A phenylalanine juts from a helix of the target, an archaeal DUF2203 domain-containing protein, just beyond an acidic loop. Along this helix lies a minibinder of 64 residues, with two helices of its own.

Target sequence: MTRVYFSVQEANDLIKKIKPQVDKLFELNEQLHLLDNTKIEFDDDSTKSFLLEVELNKNFHEKNVELYTLLGDLIEQGCIVRDLDKMEINFYSKHDKKEILLCWKPSEEQILYWHYLGEDPEKKKSVKQLREEKIDALKKLV

Starting binder: MPNYKKRRDIMAEINRKQRREQKKRAKRLLDEMGDDDDEELIKQLKEVDDVYAEINKLYDKLFQ

Folding the sequences together gives this model.
């Protein structure tokens, strides 16, 4: 078992460190979509047009390799990227001895949401709610 | 977990297909080149297969 679990604070510390790499990852993904949606046929100079096509293919593949290299580095640091197009990073964590996913978008300054592992991500819950539920449970013991 | 190894394999196969196609196209264009043609274009045509070969190597190293 090599799964790494983050507290909310540990994840908040990590996202400050990795934000530039995460921004670059999603920027590369957008650039690759733009290149993939641009299909250019050149027929005004077959040799020059052919060599331009080769250069475009080279650039596309180089960006793709750069994207997956960066993704591998982020995964090694504990990031979970389920869908590059959703621009969301998850981290394994635990709540009440159950596995959860902390959810972060790079537009957000900190971890705001979580959900139980295997639940619909659309049913994510607030981290504020997590603290309030813990406090309420402790109050019932007193 | 997303299956990024599958995505790599798909892109590596696209590169291999492009390599085969573009190698043939480069050979046809080279066969049509004469003494008056641009020497830099001739050089670039001879290097097309190597461009794709280097990209293959990059994909082979990913997720090693």
């Amino acid at each position: 078992m090599t799964r790494v679990y983050f507290s909310v604070q540990e994840a908040n510390d990590l996202i400050k460190k990795i934000k530039p790499q995460v921004d670059k990852l999603f920027e590369l993904n957008e650039q690759l979509h733009l290149l993939d949606n641009t299909k250019i046929e050149f027929d005004d100079d077959s040799t020059k047009s052919f060599l331009l096509e080769v250069e475009l293919n080279k650039n596309f593949h180089e960006k793709n390799v750069e994207l997956y290299t960066l993704l591998g580095d982020l995964i090694e640091q504990g990031c979970i990227v389920r869908d590059l197009d959703k621009m969301e990073i998850n981290f394994y964590s635990k709540h009440d001895k159950k596995e959860i996913l902390l959810c972060w978008k790079p537009s957000e300054e900190q971890i705001l949401y979580w959900h139980y592992l295997g639940e619909d991500p659309e049913k994510k819950k607030s981290v504020k709610q997590l603290r309030e539920e813990k406090i309420d449970a402790l109050k019932k013991l007193v | 977990m997303p299956n990024y190894k599958k995505r790599r394999d798909i892109m590596a196969e696209i590169n291999r297909k492009q390599r085969r196609e573009q190698k043939k196209r480069a050979k046809r264009l080279l066969d049509e080149m004469g003494d008056d043609d641009d020497e830099e274009l001739i050089k670039q045509l001879k290097e097309v297969d190597d461009v794709y070969a280097e990209i293959n190597k990059l994909y082979d190293k990913l997720f090693q």

Every structure here is modelled, and each substitution's effect is inferred from the modelled interface, not measured. That phenylalanine is the target's Phe50. Substituted residues always belong to the binder, and the partners they touch belong to the target. Each mutant is built on the current lead and compared with it.

What does Arg25Glu/Gln44Met do, when Arg25 in the first helix touches Phe50 and pairs with Glu53, and Gln44 in the second rests on Leu51? It is predicted to diminish binding sharply. Met44 shifts to Thr47 and Phe50, binder Leu41 loses its contacts, and the salt bridge disappears. Placing a negative charge beside target Glu53 is a likely cause.

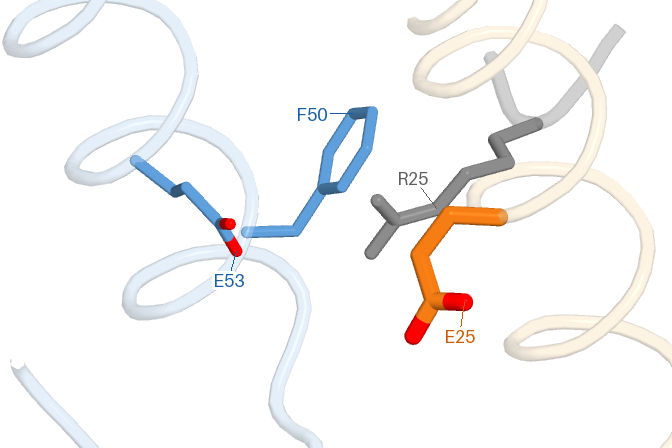
Arg25Glu near target Phe50 and Glu53, with the old side chain gray, the new one orange and target residues blue. In every panel, a dashed line is a polar contact in that particular model; only those that persist from model to model count as bonds in the text.

How about Gln22Ser/Ala26Ser, where both old residues touch Phe50 and Gln22 also hydrogen-bonds to Glu53? This pair is predicted to boost binding and becomes the current lead. Both serines still meet Phe50, but the hydrogen bond is gone, so the contacts offer no clear explanation.

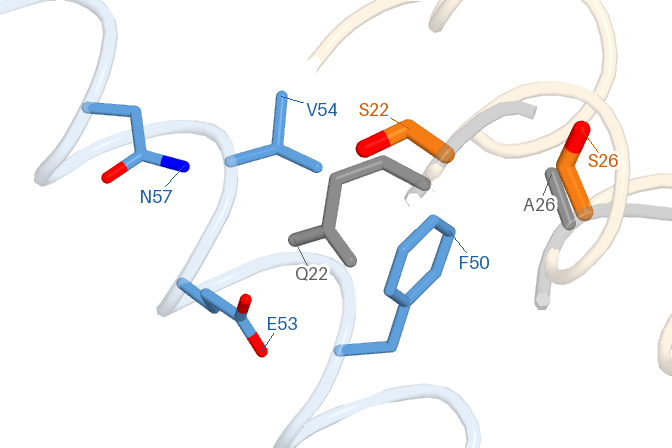
Gln22Ser/Ala26Ser with target Phe50, Glu53, Val54 and Asn57.

In this lead, Pro2 grazes Arg82, Arg7 brushes Tyr68 and Leu84, Asn15 lies against His61, and Leu45 covers Thr47 and Phe50. What follows from Pro2Met/Arg7Val/Asn15Leu/Leu45Tyr? Predicted binding drops steeply, and the binder cannot be placed reliably. Tyrosine may be too bulky for the leucine's seat, though any of the four could contribute.

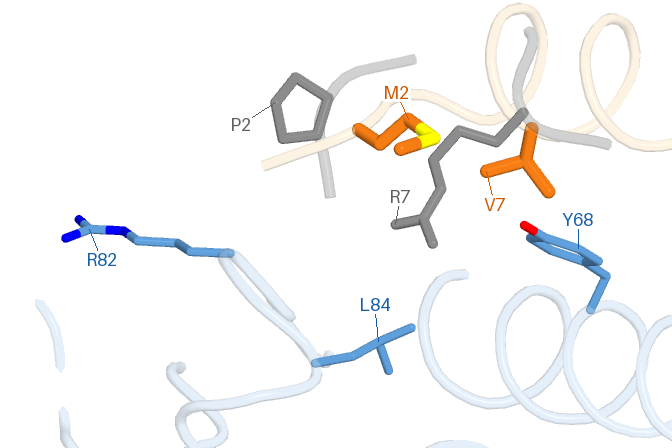
Arg7Val and Pro2Met overlaid on the lead's pose, near target Tyr68, Arg82 and Leu84.

Where does Met11Gln/Ile14Tyr/Arg25Met/Leu29Asn take us? Met11 sits on Phe60 and Asn64, Ile14 skims His61, Arg25 now pairs with both Asp45 and Glu53, and Arg25 and Leu29 touch Phe50. A large loss of binding is predicted, with no dependable pose. Methionine cannot form salt bridges and asparagine is a poor cover for an aromatic ring, so both are suspects.

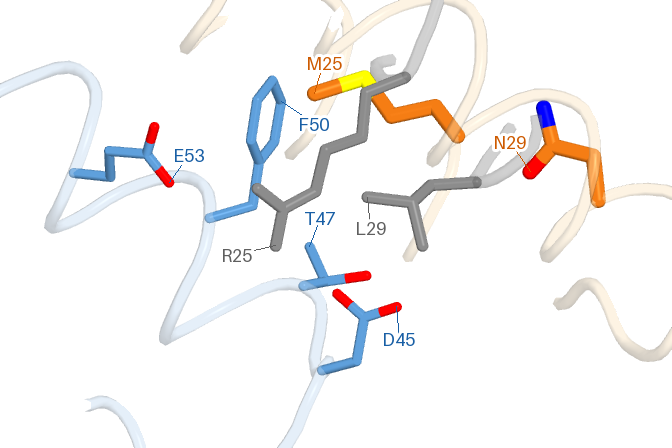
Arg25Met and Leu29Asn overlaid on the lead's pose, near target Asp45, Phe50 and Glu53.

Gln18 touches Asn57 and hydrogen-bonds to His61, while Leu62 spans Val65, Tyr68 and Thr69. What if they change along with Met11 and Ile14, in Met11Tyr/Ile14Gln/Gln18Thr/Leu62Tyr? The mutant is predicted to diminish binding greatly. Tyr11 keeps the methionine's partners, but Gln14 makes no lasting contact, Tyr62 retains only Val65, and Thr18 just grazes Asn57. Threonine is probably too short to reach target His61.

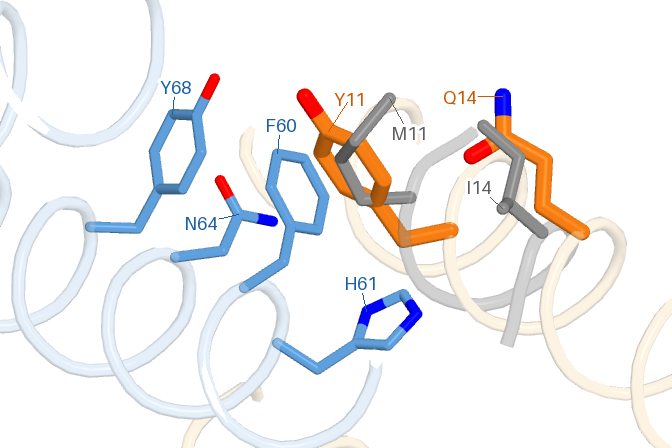
Met11Tyr and Ile14Gln with target Phe60, His61, Asn64 and Tyr68.

How does Gln18Leu/Leu41Phe/Leu58Phe/Tyr59Arg fare? Besides Gln18, it replaces Leu41 on Thr47 and Lys48, Leu58 on Val65, and Tyr59, which touches Val65 and hydrogen-bonds to His61. Modelled binding falls far below the lead's, and the placement becomes uncertain. Both hydrogen-bond partners of target His61 are replaced at once, which may explain it.

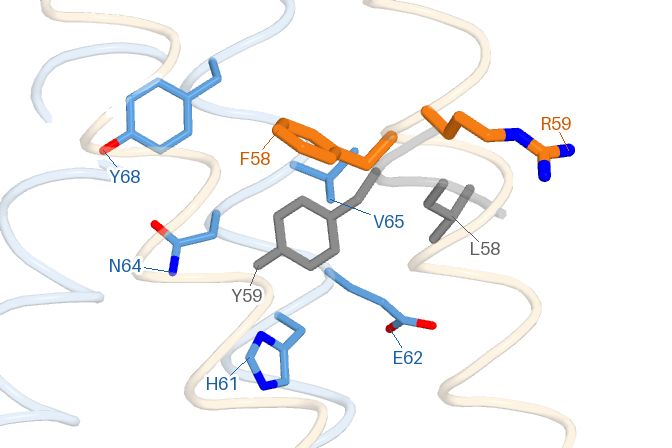
Tyr59Arg and Leu58Phe overlaid on the lead's pose, near target His61, Asn64 and Val65.

And Gln18Lys/Leu41Tyr/Gln44Ser/Leu62Pro, which alters contacts with His61, Thr47, Leu51 and Tyr68, respectively? This is predicted to diminish binding severely. Lys18 only brushes Asn57, Tyr41 keeps just Thr47, and Ser44 and Pro62 lose touch with the target. Proline lacks a backbone amide hydrogen and may also fray the end of the binder's second helix.

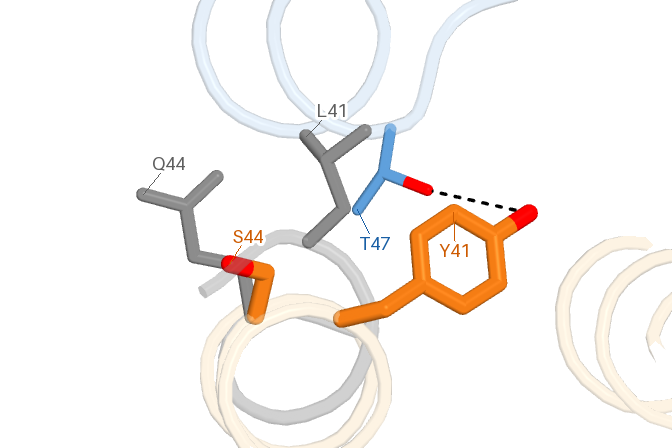
Leu41Tyr and Gln44Ser near target Thr47, with the old binder laid onto the new pose.

Tyr4 nestles against Tyr68, Leu71 and Ile75, Ser22 touches Phe50, and Gln18 and Tyr59 hold His61. What comes of Tyr4Trp/Gln18Ser/Ser22Glu/Tyr59Ser? The prediction is a steep decline in binding. Trp4 trades Tyr68 for Val81 and Leu84, and Glu22 hydrogen-bonds to Asn57, but neither serine reaches His61. Binder Val48, Val51 and Tyr52 also shed contacts, suggesting that gains elsewhere cannot pay for a loosened centre.

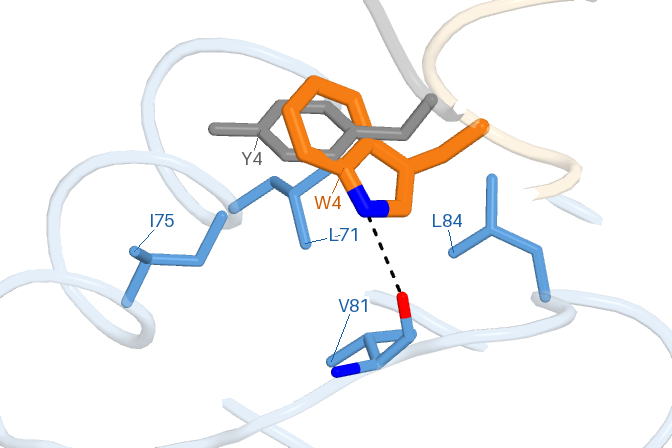
Tyr4Trp among target Leu71, Ile75, Val81 and Leu84, with the old binder laid onto the new pose.

What about Tyr4Leu/Arg25Ala/Leu45Tyr/Leu62His, which changes Tyr4 and Leu62 around Tyr68, and Arg25 and Leu45 around Phe50? It is predicted to diminish binding heavily, leaving no trustworthy arrangement. The salt-bridging arginine is gone and both ends of the interface are disturbed, so no single cause stands out.

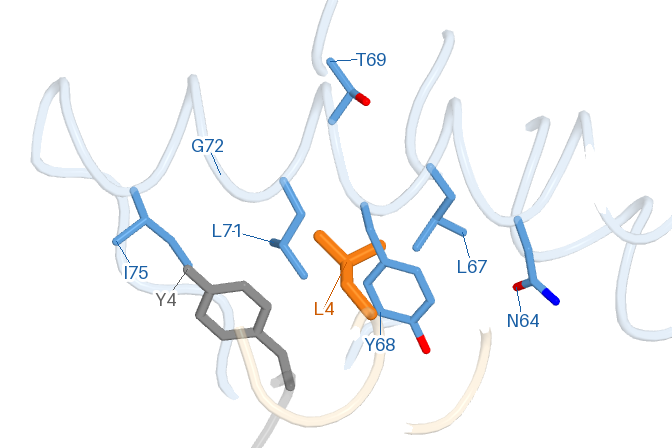
Tyr4Leu overlaid on the lead's pose, near target Tyr68, Leu71 and Ile75.

Asp9 has no regular partner, Asn15 touches His61, Ser26 touches Phe50, and Leu41 meets Thr47 and Lys48. What is the effect of Asp9Glu/Asn15Ala/Ser26Ala/Leu41Glu? A boost in binding is predicted, and this becomes the current lead, with Ser22 retained and position 26 back to alanine. Glu9 stays off the target, both alanines keep the same partners, and Glu41 lies on Thr47 and Leu51, with no salt bridge to Lys48. The contacts explain little, and binder Met11 and Leu62 even lose Asn64 and Val65. Alanine and glutamate favor helices more than asparagine, serine and aspartate do, so a steadier first helix is plausible.

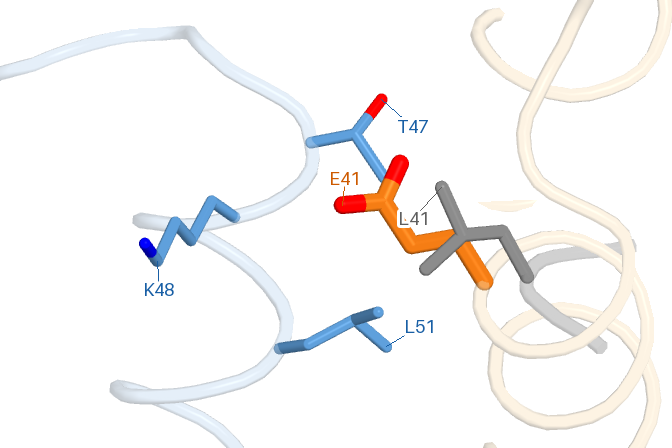
Leu41Glu with target Thr47, Lys48 and Leu51.

Does Ile10Glu/Val51Thr matter, given that Ile10 has no lasting target contact and Val51 touches Val54 and Lys58? Predicted binding is essentially unchanged, so the lead stands. Glu10 remains free, Thr51 keeps only Lys58, and binder Leu62 regains Val65. Threonine is shaped much like valine, which may make the swap easy.

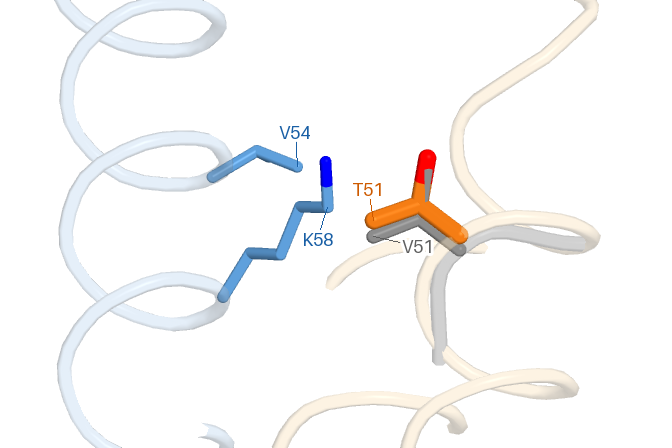
Val51Thr with target Val54 and Lys58.

Ser22, Arg25 and Leu29 all border Phe50, with Arg25 also holding Asp45, Glu53 and the Asp44 backbone, while Val51 rests on Val54 and Lys58. What happens with Ser22Tyr/Arg25Lys/Leu29Ile/Val51Ile? Binding is predicted to hold level, and the mutant is set aside. Lys25 keeps the Asp45 salt bridge, and both isoleucines preserve the old contacts. Tyr22 hydrogen-bonds to Glu53 and Asn57, while binder Tyr52 loses Val54 and Asn57, so gains and losses may cancel.

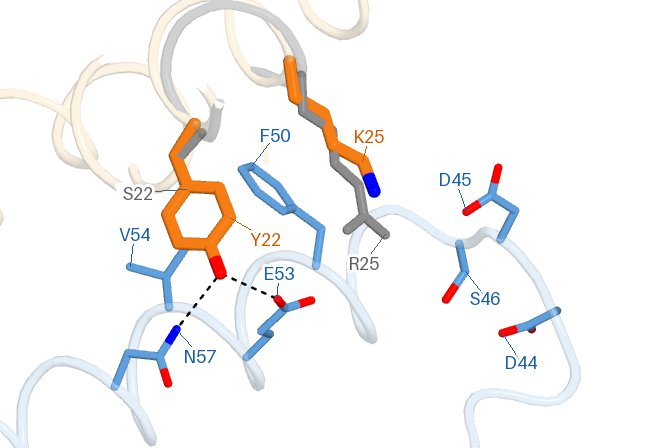
Arg25Lys and Ser22Tyr with target Asp45, Phe50, Glu53 and Asn57.

What should we expect from Ala15Gly/Gln18Ile/Glu41Gln/Val48Ile, when Ala15 and Gln18 meet His61, Glu41 touches Thr47 and Leu51, and Val48 covers Phe50 and Val54? It is predicted to diminish binding substantially. Gln41 and Ile48 keep their partners, but Gly15 and Ile18 both let go of His61. That loss, perhaps with glycine loosening the helix, is the likeliest reason.

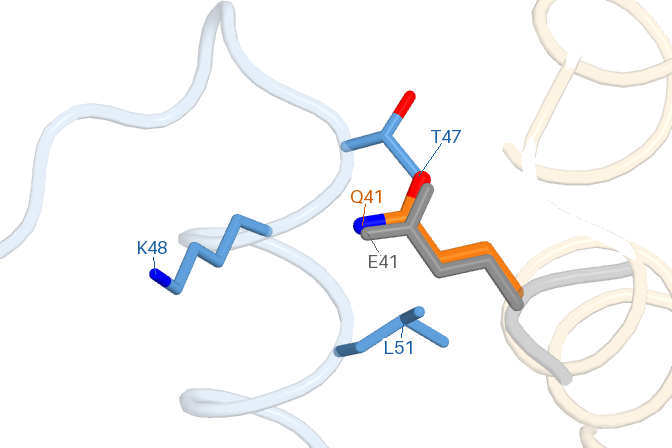
Glu41Gln with target Thr47, Lys48 and Leu51.

How does Val51Thr/Glu54Gly compare, changing the valine on Val54 and Lys58 and a glutamate with no regular target partner? No real change in binding is predicted, and the lead is kept. Thr51 again touches only Lys58, and binder Gly54 stays out of contact. Even glycine seems tolerable at this spot.

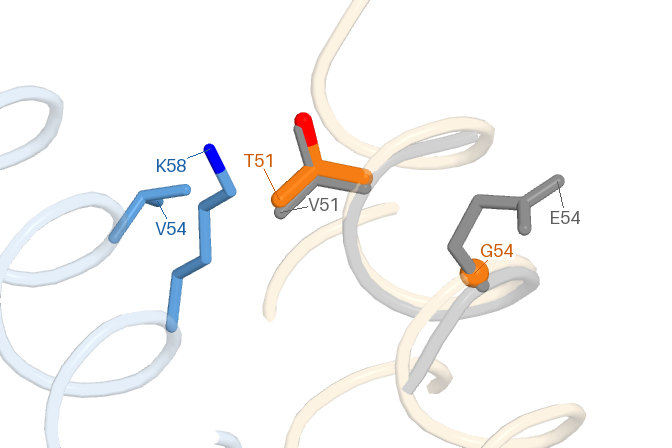
Val51Thr/Glu54Gly near target Val54 and Lys58.

What of Met11Arg/Gln44Asp, which puts charges where Met11 touches Phe60 and Gln44 touches Leu51? Modelled binding stays about the same, so neither is carried forward. Arg11 lies on Phe60 and Asn64, and Asp44 of the binder keeps Leu51. These positions are probably exposed enough for the charges to remain in water.

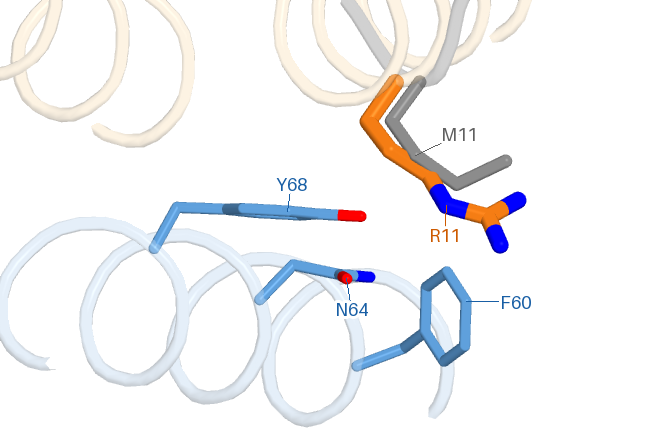
Met11Arg with target Phe60, Asn64 and Tyr68.

In the current lead, Met1 tucks against Leu71, Val81 and Leu84 and makes backbone hydrogen bonds with Val81 and Arg82. Ser22 touches Phe50, Gln44 touches Leu51, and Leu62 touches Tyr68 and Thr69. What does Met1Arg/Ser22Asn/Gln44Phe/Leu62Val bring? A major drop in binding is predicted. Arg1 leaves the target, Asn22 stays on Phe50, and Val62 reaches only Val65. Phe44 spreads over Thr47, Phe50 and Leu51, while binder Glu41 loses its contacts and Leu29 slips off Phe50. A charge probably suits the methionine's greasy niche poorly, and Phe44 may crowd its neighbors.

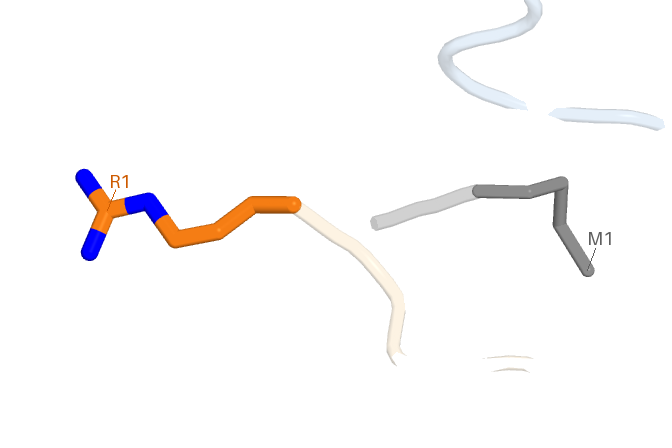
Met1Arg, with the old binder laid onto the new pose and no target residue close enough to draw.

And what results from Ala15Pro/Glu41Lys/Val48Ser/Leu62Phe, with Ala15 on His61, Glu41 on Thr47 and Leu51, Val48 on Phe50 and Val54, and Leu62 on Tyr68 and Thr69? It is predicted to diminish binding drastically, and no convincing pose emerges. Proline could kink the first helix and serine would thin the hydrophobic packing, but their effects cannot be separated from the others.

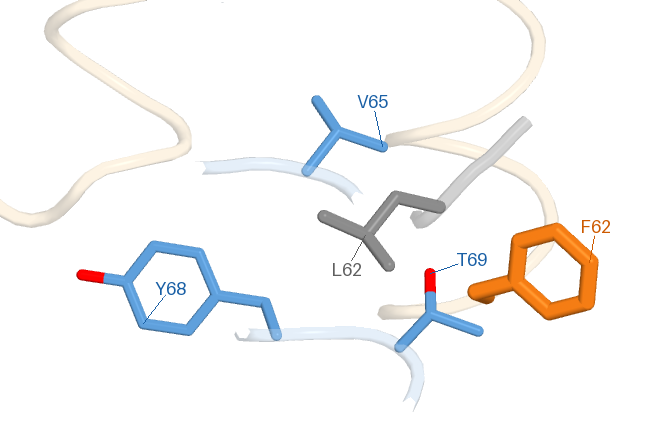
Leu62Phe overlaid on the lead's pose, near target Val65, Tyr68 and Thr69.

The best design overall is therefore Asp9Glu/Asn15Ala/Gln22Ser/Leu41Glu relative to the start, with better predicted binding and a confidently modelled interface.

Final binder: MPNYKKRREIMAEIARKQRRESKKRAKRLLDEMGDDDDEEEIKQLKEVDDVYAEINKLYDKLFQ

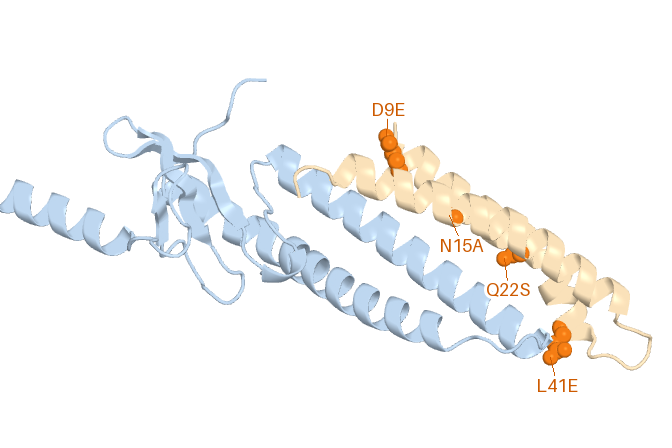
The final complex, with the target pale blue, the binder pale orange and side chains that differ from the start as orange spheres.

So what does this target want? Since substitutions came in groups, the answer rests on patterns. The predictions favor compact hydrophobic residues around target Phe50, namely binder Ala26, Leu29, Leu45 and Val48, with a positive charge at 25 facing the target's Asp45 and Glu53. In the centre, they favor Gln18 and Tyr59 hydrogen-bonding to target His61, with Ala15 and Ile55 packed alongside. At the far end, binder Met1, Tyr4 and Leu62 cover the surface formed by target Tyr68, Leu71 and their neighbors.

Binder positions 10, 11, 22, 44, 51 and 54 accept some variety. The predictions argue against proline in the helices, an acidic or neutral residue at 25, tyrosine at 45, and replacing Gln18 or Leu62, since every mutant that did any of these fared far worse.